Student: The target is a probable nicotinate-nucleotide adenylyltransferase from a Xanthomonadales bacterium.

Target sequence: MILVLAPSPLDHSTVASARVLLGGSFDPIHHGHLRAALEAAEALMVARVDLLPAGQPALRSPLAASNHARLAMLQLAVADEARLGVDARELQRPGQTFTIDTLQSLRQEAGPKAPLIFLLGADAFSRLEQWQRWQLLTRTAHLLVLSRPGQTLSPPSHPLFLAQRLSEPLDLLRRPFGHWSALEITPLAISATDLRQRCRQGQSLRYLVPDAVWDYIQAQQLYRATSLSQD

Starting minibinder: MDEDFEGLSEEEQLFLLRARDIIDEAYDYPDEYLAGGALEKLVAIYRMAASPYSEKLQRVVERDIRELQRFMRAVAASPEYRRRQ

Folding the sequences together gives this model.
């Protein structure tokens, strides 16, 4: 059962204060990420969506590219698009970072009234109950689930979470937190895992990532096959 | 309010926190909840969702529901609300 509320008019100053972020490893950033973030900015009518690169755990398997390289590629990727930015806060912290901690940091900066929206893919959403303190996420922010056309969503089965769904993504901006919605985006079949494999095989990433990102990957020799590759 | 949380499991405490966030929103935006049967749907969802939990949690939830319903009846009866119809 989905609760449907009659919307109130949007307050321009509240919309202007909104913070919208897309988390990810971005190893590397690609057009799939960029399209999703830009389409979210357009659908929410916000001036900016920030890409939020995940920090590397100190004692666990690292991401393939360093924090410095991933940040550099993100900055190159968004350089010509004013509606996209980068929030590097997770790269500034030691140790493992959980999304709830990052959202609480953002809430503290933005204050109690600014809308805070976290973008996530439908696959990540289907595993939301596995996230650290997942039930506190909507006490801090809204969630906007990015899906392919016709994709069936698999939300947490908790009845009160289901009741917090709003039918229109734009309605998230009427509150600082407490709700979720879904947005259909242009489906680009691009994955960072496939891109890293292409690089190991000597293949080009041209047209799958921005030209400046591909030039950076080549210049820094990222994701190359090792001379000690296993069978 | 601390007493309402005492003796609840961690799962029940999180349930009550979420339930109260939605109730607080209803107090702040009563017209949206009075429209289209939204209040009645919210009440039904709360009762159903609380039913597998402890008797204490169910009593707290039912009390919160009754207080919200009383408030909403007062809003619906007010001259200000009637003028907005």
């Amino acid at each position: 059962m989905i609760l449907v509320l009659a919307p109130s008019p949007l307050d321009h100053s509240t919309v202007a204060s909104a913070r919208v972020l897309l988390g990810g490893s971005f190893d590397p950033i690609h057009h799939g990420h960029l399209r999703a973030a830009l389409e979210a900015a357009e659908a929410l009518m916000v001036a900016r969506v920030d890409l939020l690169p995940a920090g590397q755990p100190a004692l666990r398997s690292p991401l393939a590219a360093s924090n410095h390289a991933r940040l550099a590629m993100l900055q190159l990727a968004v350089a010509d698009e004013a509606r996209l930015g980068v929030d590097a806060r997770e790269l500034q912290r030691p140790g493992q970072t959980f999304t709830i901690d990052t959202l609480q940091s953002l809430r503290q900066e933005a204050g109690p009234k600014a809308p805070l929206i976290f973008l996530l893919g439908a696959d990540a959403f289907s595993r939301l109950e596995q996230w650290q303190r997942w039930q506190l996420l909507t006490r801090t922010a809204h969630l906007l689930v990015l899906s392919r056309p016709g994709q069936t969503l698999s939300p947490p089965s908790h009845p009160l979470f289901l009741a917090q769904r709003l039918s229109e993504p734009l309605d998230l901006l009427r509150r600082p937190f407490g709700h979720w919605s879904a947005l259909e985006i242009t489906p680009l079949a691009i994955s960072a895992t496939d891109l890293r494999q292409r690089c190991r095989q000597g293949q080009s990433l041209r047209y799958l990532v921005p030209d400046a990102v591909w030039d950076y990957i080549q210049a820094q020799q990222l994701y190359r096959a090792t001379s000690l590759s296993q069978d | 309010m601390d007493e309402d949380f005492e003796g609840l499991s961690e799962e029940e405490q999180l349930f009550l926190l979420r339930a109260r966030d939605i109730i607080d929103e209803a107090y702040d935006y009563p017209d949206e909840y009075l429209a289209g049967g939204a209040l009645e749907k919210l009440v039904a969802i709360y009762r159903m969702a609380a039913s597998p939990y402890s008797e204490k949690l169910q009593r707290v939830v039912e009390r919160d529901i009754r207080e919200l319903q009383r408030f909403m009846r007062a809003v619906a009866a007010s001259p200000e609300y009637r003028r907005r119809q």

Tutor: Every structure and binding effect here is computed, not measured.

Student: The binder's Ile22 rests against target Gln164, and its Tyr33 against target Leu5. Would the Ile22Thr/Tyr33Phe variant hurt its grip?

Tutor: Yes, predicted binding weakens greatly, with no reliable pose. A smaller, more polar residue at 22 may pack poorly, but the missing hydroxyl at 33 could also matter.

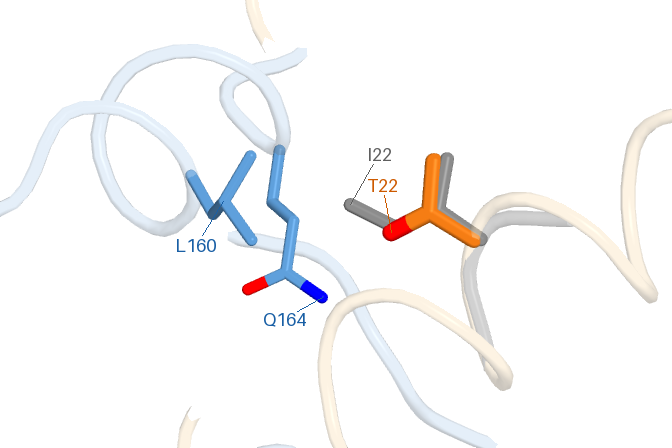
Ile22Thr overlaid on the earlier pose, with the old side chain gray, the new one orange, and target Leu160 and Gln164 blue. Throughout, dashed lines are the polar contacts of just the one model drawn; a bond that most other predictions lack is treated as absent in the text.

Student: Binder Arg18 hydrogen-bonds to the target's Thr138, Gln164 and Gln135 backbone, and touches its Leu160. Binder Glu32 meets target Ala6 and Ser8 and salt-bridges target Arg175. Should I expect Arg18Tyr/Glu32Arg to leave binding intact, or change it?

Tutor: Expect a large change for the worse. The binder cannot be placed confidently. Arg32 might repel target Arg175, though this pair isolates neither substitution.

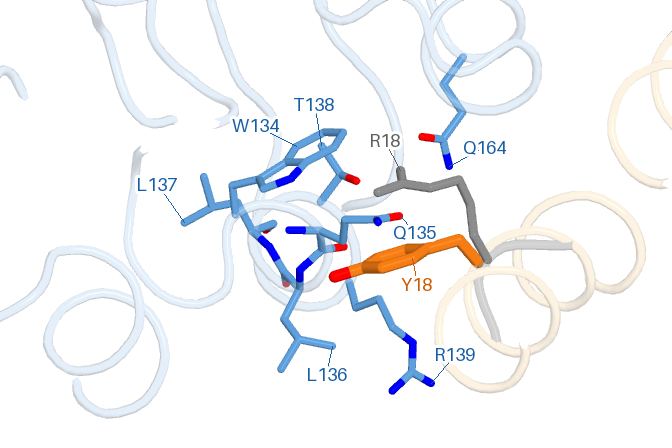
Arg18Tyr overlaid on the earlier pose, near target Gln135, Thr138 and Gln164.

Student: Binder Glu25 salt-bridges target Arg175 and hydrogen-bonds to target His179, while binder Tyr29 leans on that arginine. Does Glu25Ile/Tyr29Arg hold on more tightly?

Tutor: Seemingly not; its predicted grip loosens sharply, leaving no dependable pose. Removing an acid and adding a positive charge beside an arginine is plausibly unfavorable.

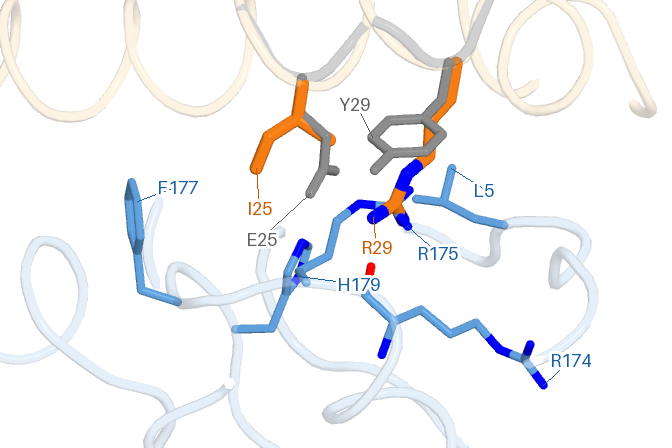
Glu25Ile/Tyr29Arg overlaid on the earlier pose, near target Arg175 and His179.

Student: My colleague thinks Tyr29Phe alone, altering the ring against target Arg175, binds more poorly than the incumbent, still our starting design. Is that true?

Tutor: Yes, predicted binding is far poorer. The hydroxyl apparently matters, though without a trustworthy pose the reason is unclear.

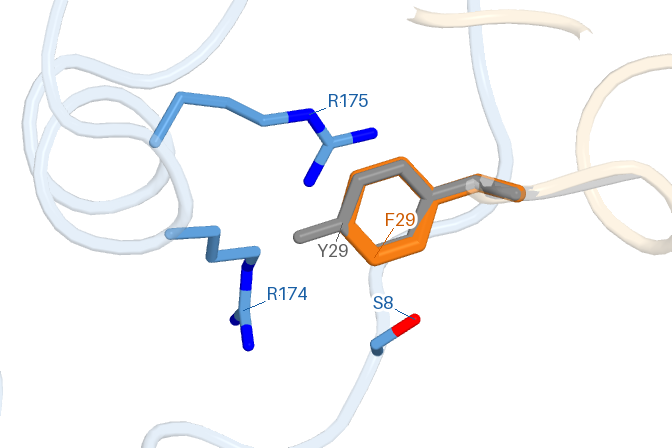
Tyr29Phe overlaid on the earlier pose, near target Arg174 and Arg175.

Student: True or false: with Arg18Met, which gives up those hydrogen bonds to target Gln135, Thr138 and Gln164, the binder no longer binds as well.

Tutor: False; it is predicted to bind far better and becomes the incumbent. Met18 nestles among target Gln135, His158, Leu160 and Phe161, and binder Ile22 now reaches that leucine too. This partly greasy patch probably prefers a flexible, nonpolar chain to a charged one.

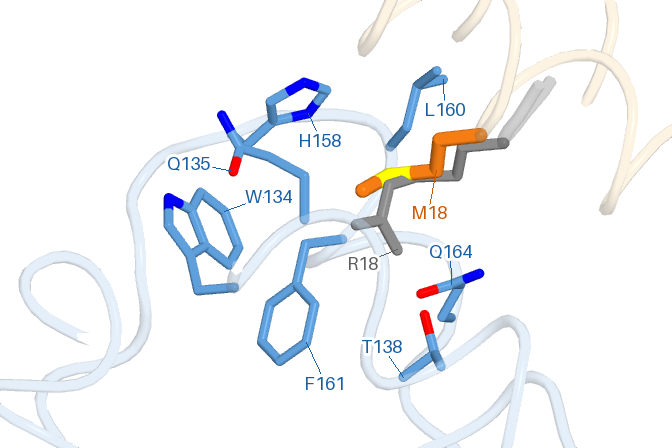
Arg18Met with target Gln135, His158, Leu160 and Phe161.

Student: Would Met18Ile, in that same patch, hurt the binder's grip?

Tutor: Yes, it would weaken modelled binding. Ile18 keeps target Gln135 and Leu160 and adds Arg139, but misses His158 and Phe161. A shorter, branched chain probably cannot reach those rings.

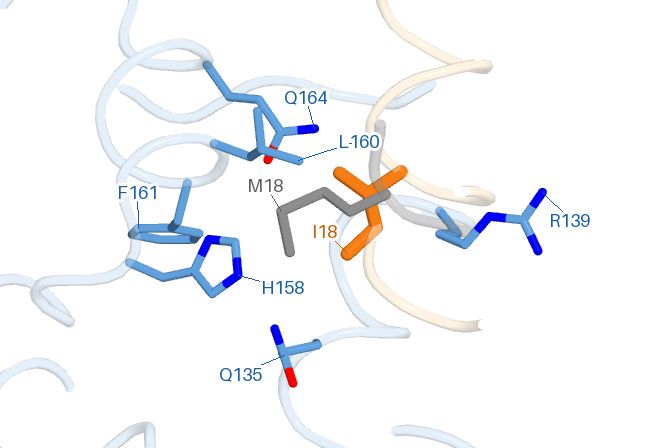
Met18Ile with target Arg139, His158, Leu160 and Phe161.

Student: Binder Tyr46 lies against target Leu160. Should I expect Tyr46His to preserve binding, or change it?

Tutor: Change it, much for the worse, in the prediction. His46 finds no stable partner, the pose shifts, and binder Met18 loses target Phe161. The smaller, more polar ring may cover the leucine poorly.

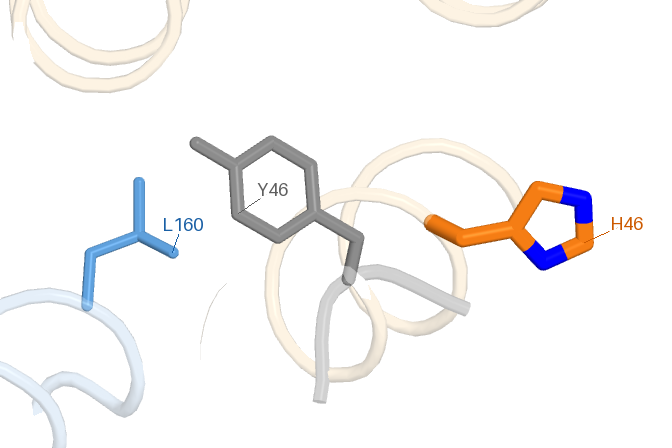
Tyr46His with target Leu160.

Student: Glu25Asp shortens the acid that engages target Arg175 and His179. Does this variant hold on more tightly?

Tutor: Seemingly yes; predicted binding improves, so Asp25 joins Met18 in the incumbent. It retains only the salt bridge to target Arg175, while binder Tyr29 gains a hydrogen bond to the target's Arg174 backbone. The shorter acid may let its neighbors settle closer.

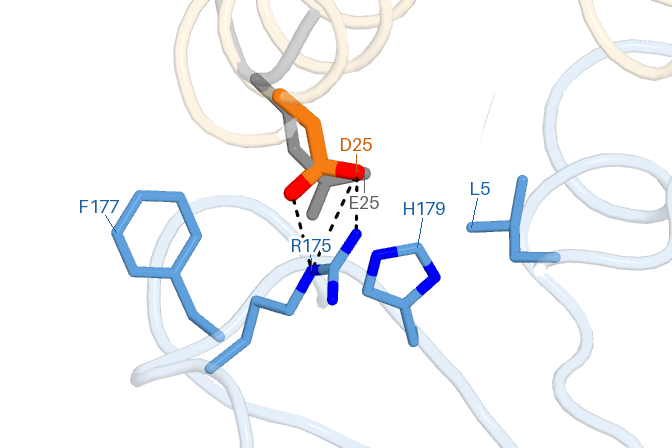
Glu25Asp with target Arg175 and His179.

Student: Binder Glu32 pairs with target Arg175, and binder Ala38 only grazes target Leu3, Val4 and Leu5. Is my colleague right that Glu32Tyr/Ala38Phe binds more poorly?

Tutor: Yes, far more poorly by prediction, and no convincing pose emerges. Losing the salt bridge, crowding at 38, or both could be responsible.

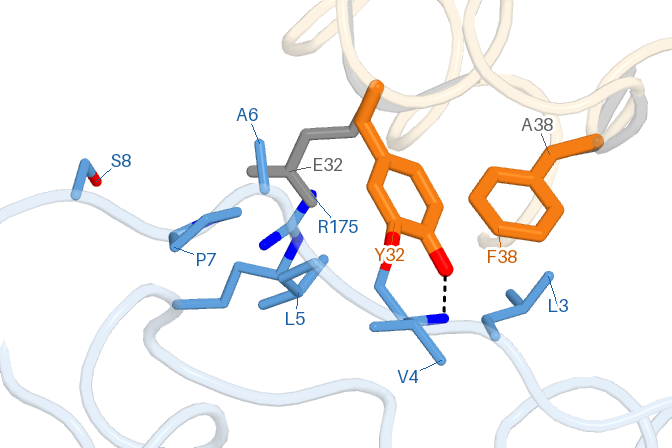
Glu32Tyr/Ala38Phe with target Leu3 through Ser8 and Arg175.

Student: Binder Leu14 touches target Gln135 and Leu136. True or false: Leu14Val falls short of the incumbent.

Tutor: True, it is predicted to bind less well. Val14 keeps target Gln135 but loses Leu136, probably being too short for that hydrophobic contact.

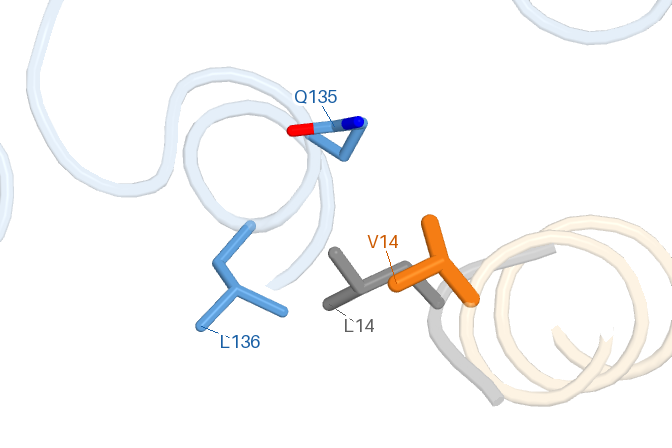
Leu14Val with target Gln135 and Leu136.

Student: Binder Leu17 rests on target Arg139, and binder Ala44 on target Met1. Would Leu17Glu/Ala44Lys hurt the grip?

Tutor: Yes, computed binding drops steeply. Glu17 gains a salt bridge to target Arg139, but Lys44 makes no lasting contact and binder Met48 leaves target Pro159. The new charge pair apparently cannot repay the lost nonpolar packing.

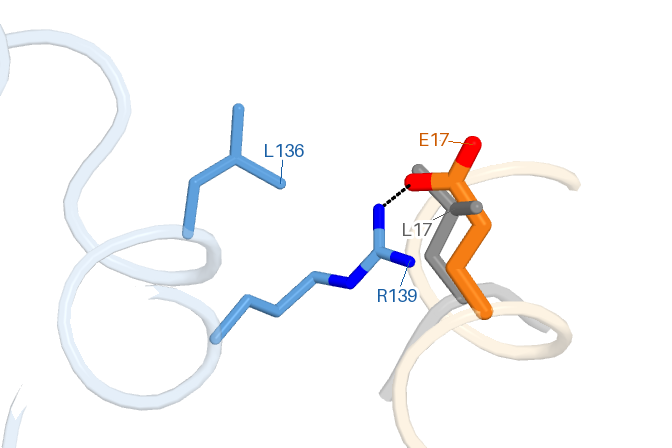
Leu17Glu with target Leu136 and Arg139.

Student: Binder Asp25 pairs with target Arg175, while binder Lys41 brushes the target's first three residues. Should Asp25Trp/Lys41Tyr leave binding intact, or change it?

Tutor: Change it, with a large predicted loss. Trp25 touches the arginine without a salt bridge, Tyr41 has no steady partner, and the binder shifts, losing its Tyr29 hydrogen bond. Lost charge and added bulk may both contribute.

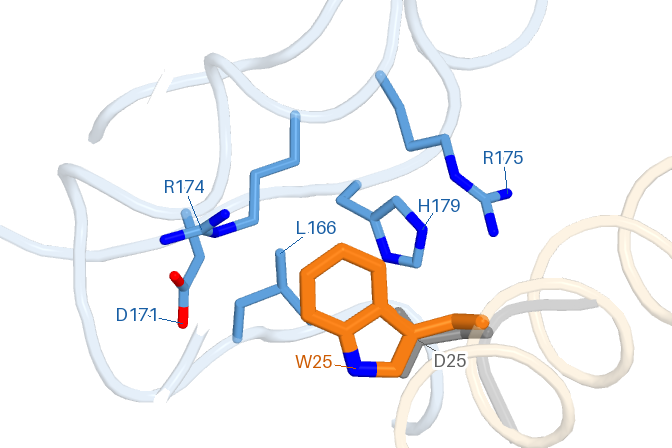
Asp25Trp near target Arg174 and Arg175, with the old binder overlaid on the new pose.

Student: Binder Asp21 salt-bridges target Arg139, and Gly36, in a binder loop, has no consistent contact. Does Asp21Thr/Gly36Asn hold on more tightly?

Tutor: Seemingly yes; modelled binding improves, and both substitutions enter the incumbent. Thr21 hydrogen-bonds to target Arg139 and touches target Phe177, while Asn36 hydrogen-bonds to the target's Val4 backbone. Binder Leu17 and Met18 also gain contacts. Either substitution could account for the improvement.

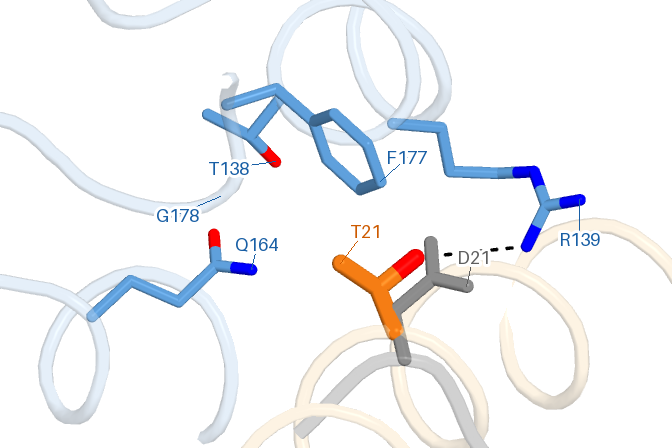
Asp21Thr with target Arg139 and Phe177.

Student: Thr21Tyr/Asn36Gln enlarges those partners of target Arg139, Phe177 and Val4. My colleague expects poorer binding. Do you agree?

Tutor: Yes, the prediction is much poorer. Tyr21 keeps threonine's partners, but Gln36 loses the backbone hydrogen bond, and binder Leu17 and Met18 lose target Arg139 and Trp134, respectively. Larger side chains may spoil a close fit.

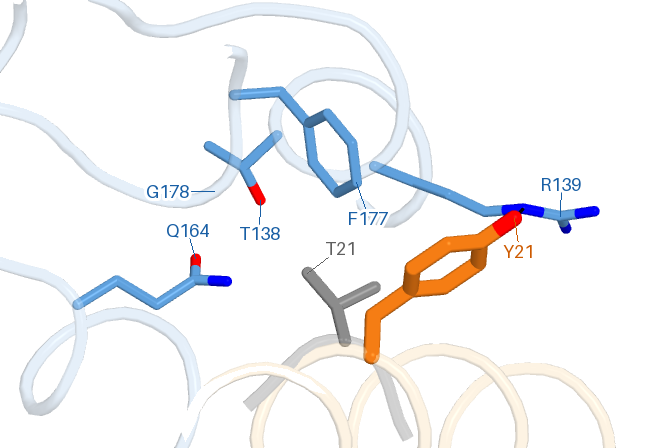
Thr21Tyr with target Arg139 and Phe177.

Student: Binder Ile45 sits against target Pro159 and Ala163. True or false: with Ile45Trp, the binder no longer binds as well.

Tutor: True; expected binding falls a long way, and the pose becomes uncertain. Tryptophan is probably too bulky for that spot.

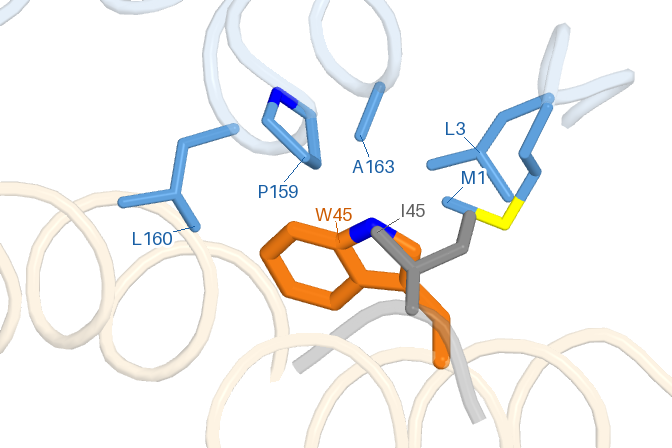
Ile45Trp with target Pro159 and Ala163.

Student: Binder Glu32 still touches target Ala6 and salt-bridges target Arg175. Would Glu32Lys hurt the grip?

Tutor: Yes, it greatly weakens predicted binding. Lys32 hydrogen-bonds to target Ser8 but puts positive charge beside target Arg175, and binder Asn36 loses target Val4. Trading attraction for repulsion likely outweighs the new contacts.

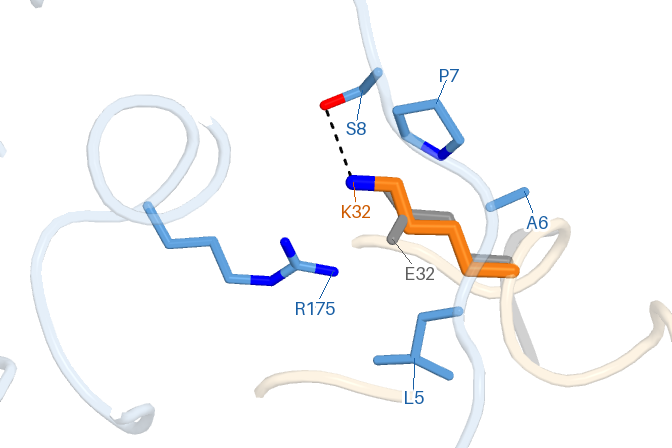
Glu32Lys with target Ala6, Ser8 and Arg175.

Student: Binder Phe15 lies against target His158 and Leu160. Should I expect Phe15Val to leave binding intact, or change it?

Tutor: Expect a change for the worse. Val15 scarcely reaches either residue, suggesting that the ring's larger surface is useful.

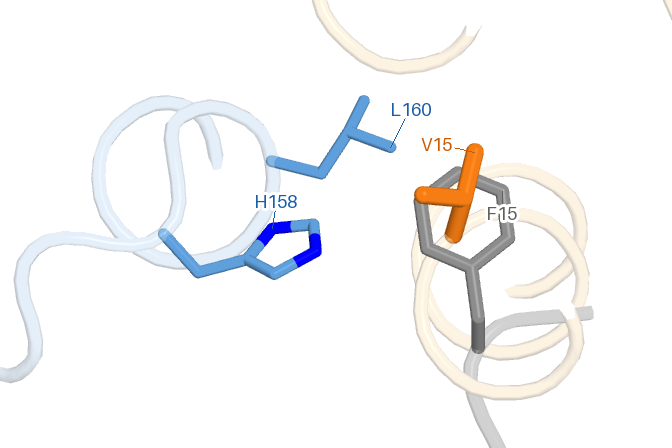
Phe15Val with target His158 and Leu160.

Student: Which design is best overall?

Tutor: Arg18Met/Asp21Thr/Glu25Asp/Gly36Asn, predicted to bind far better than the start, with a confidently modelled interface.

Its sequence: MDEDFEGLSEEEQLFLLMARTIIDDAYDYPDEYLANGALEKLVAIYRMAASPYSEKLQRVVERDIRELQRFMRAVAASPEYRRRQ

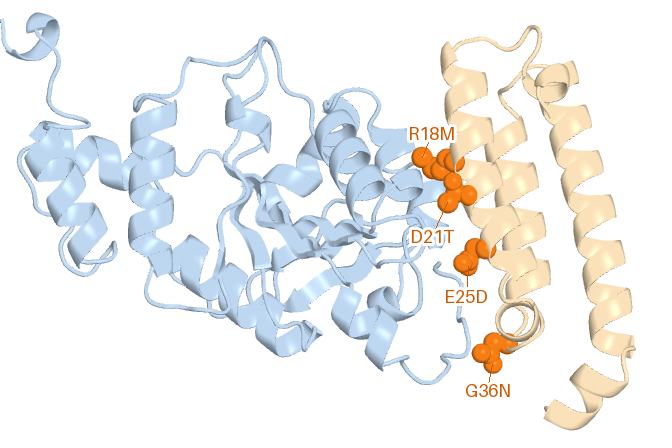
The final complex, with the target pale blue, the binder pale orange and the substituted side chains as orange spheres.

Student: So what does this target want from a binder?

Tutor: The predictions favor nonpolar cover for the target's Leu136 and its His158 to Ala163 stretch. On the binder's first helix, that means flexible methionine at 18, supported by Leu14, Phe15, Leu17 and Ile22. The third helix contributes Ile45, Met48 and Ala49. Tyrosine also beats histidine at 46, although its contact is absent from the final model.

Around target Arg175, they favor a short acid at binder position 25, tyrosine with its hydroxyl at 29, and glutamate at 32. Compact hydrogen-bonding residues, Thr21 and Asn36, are favored as a pair, facing target Arg139 and the Val4 backbone.

They argue against positive charge near target Arg175, shrinking binder positions 14 or 15 to valine, isoleucine at 18, tryptophan at 45, and enlarging 21 and 36 together.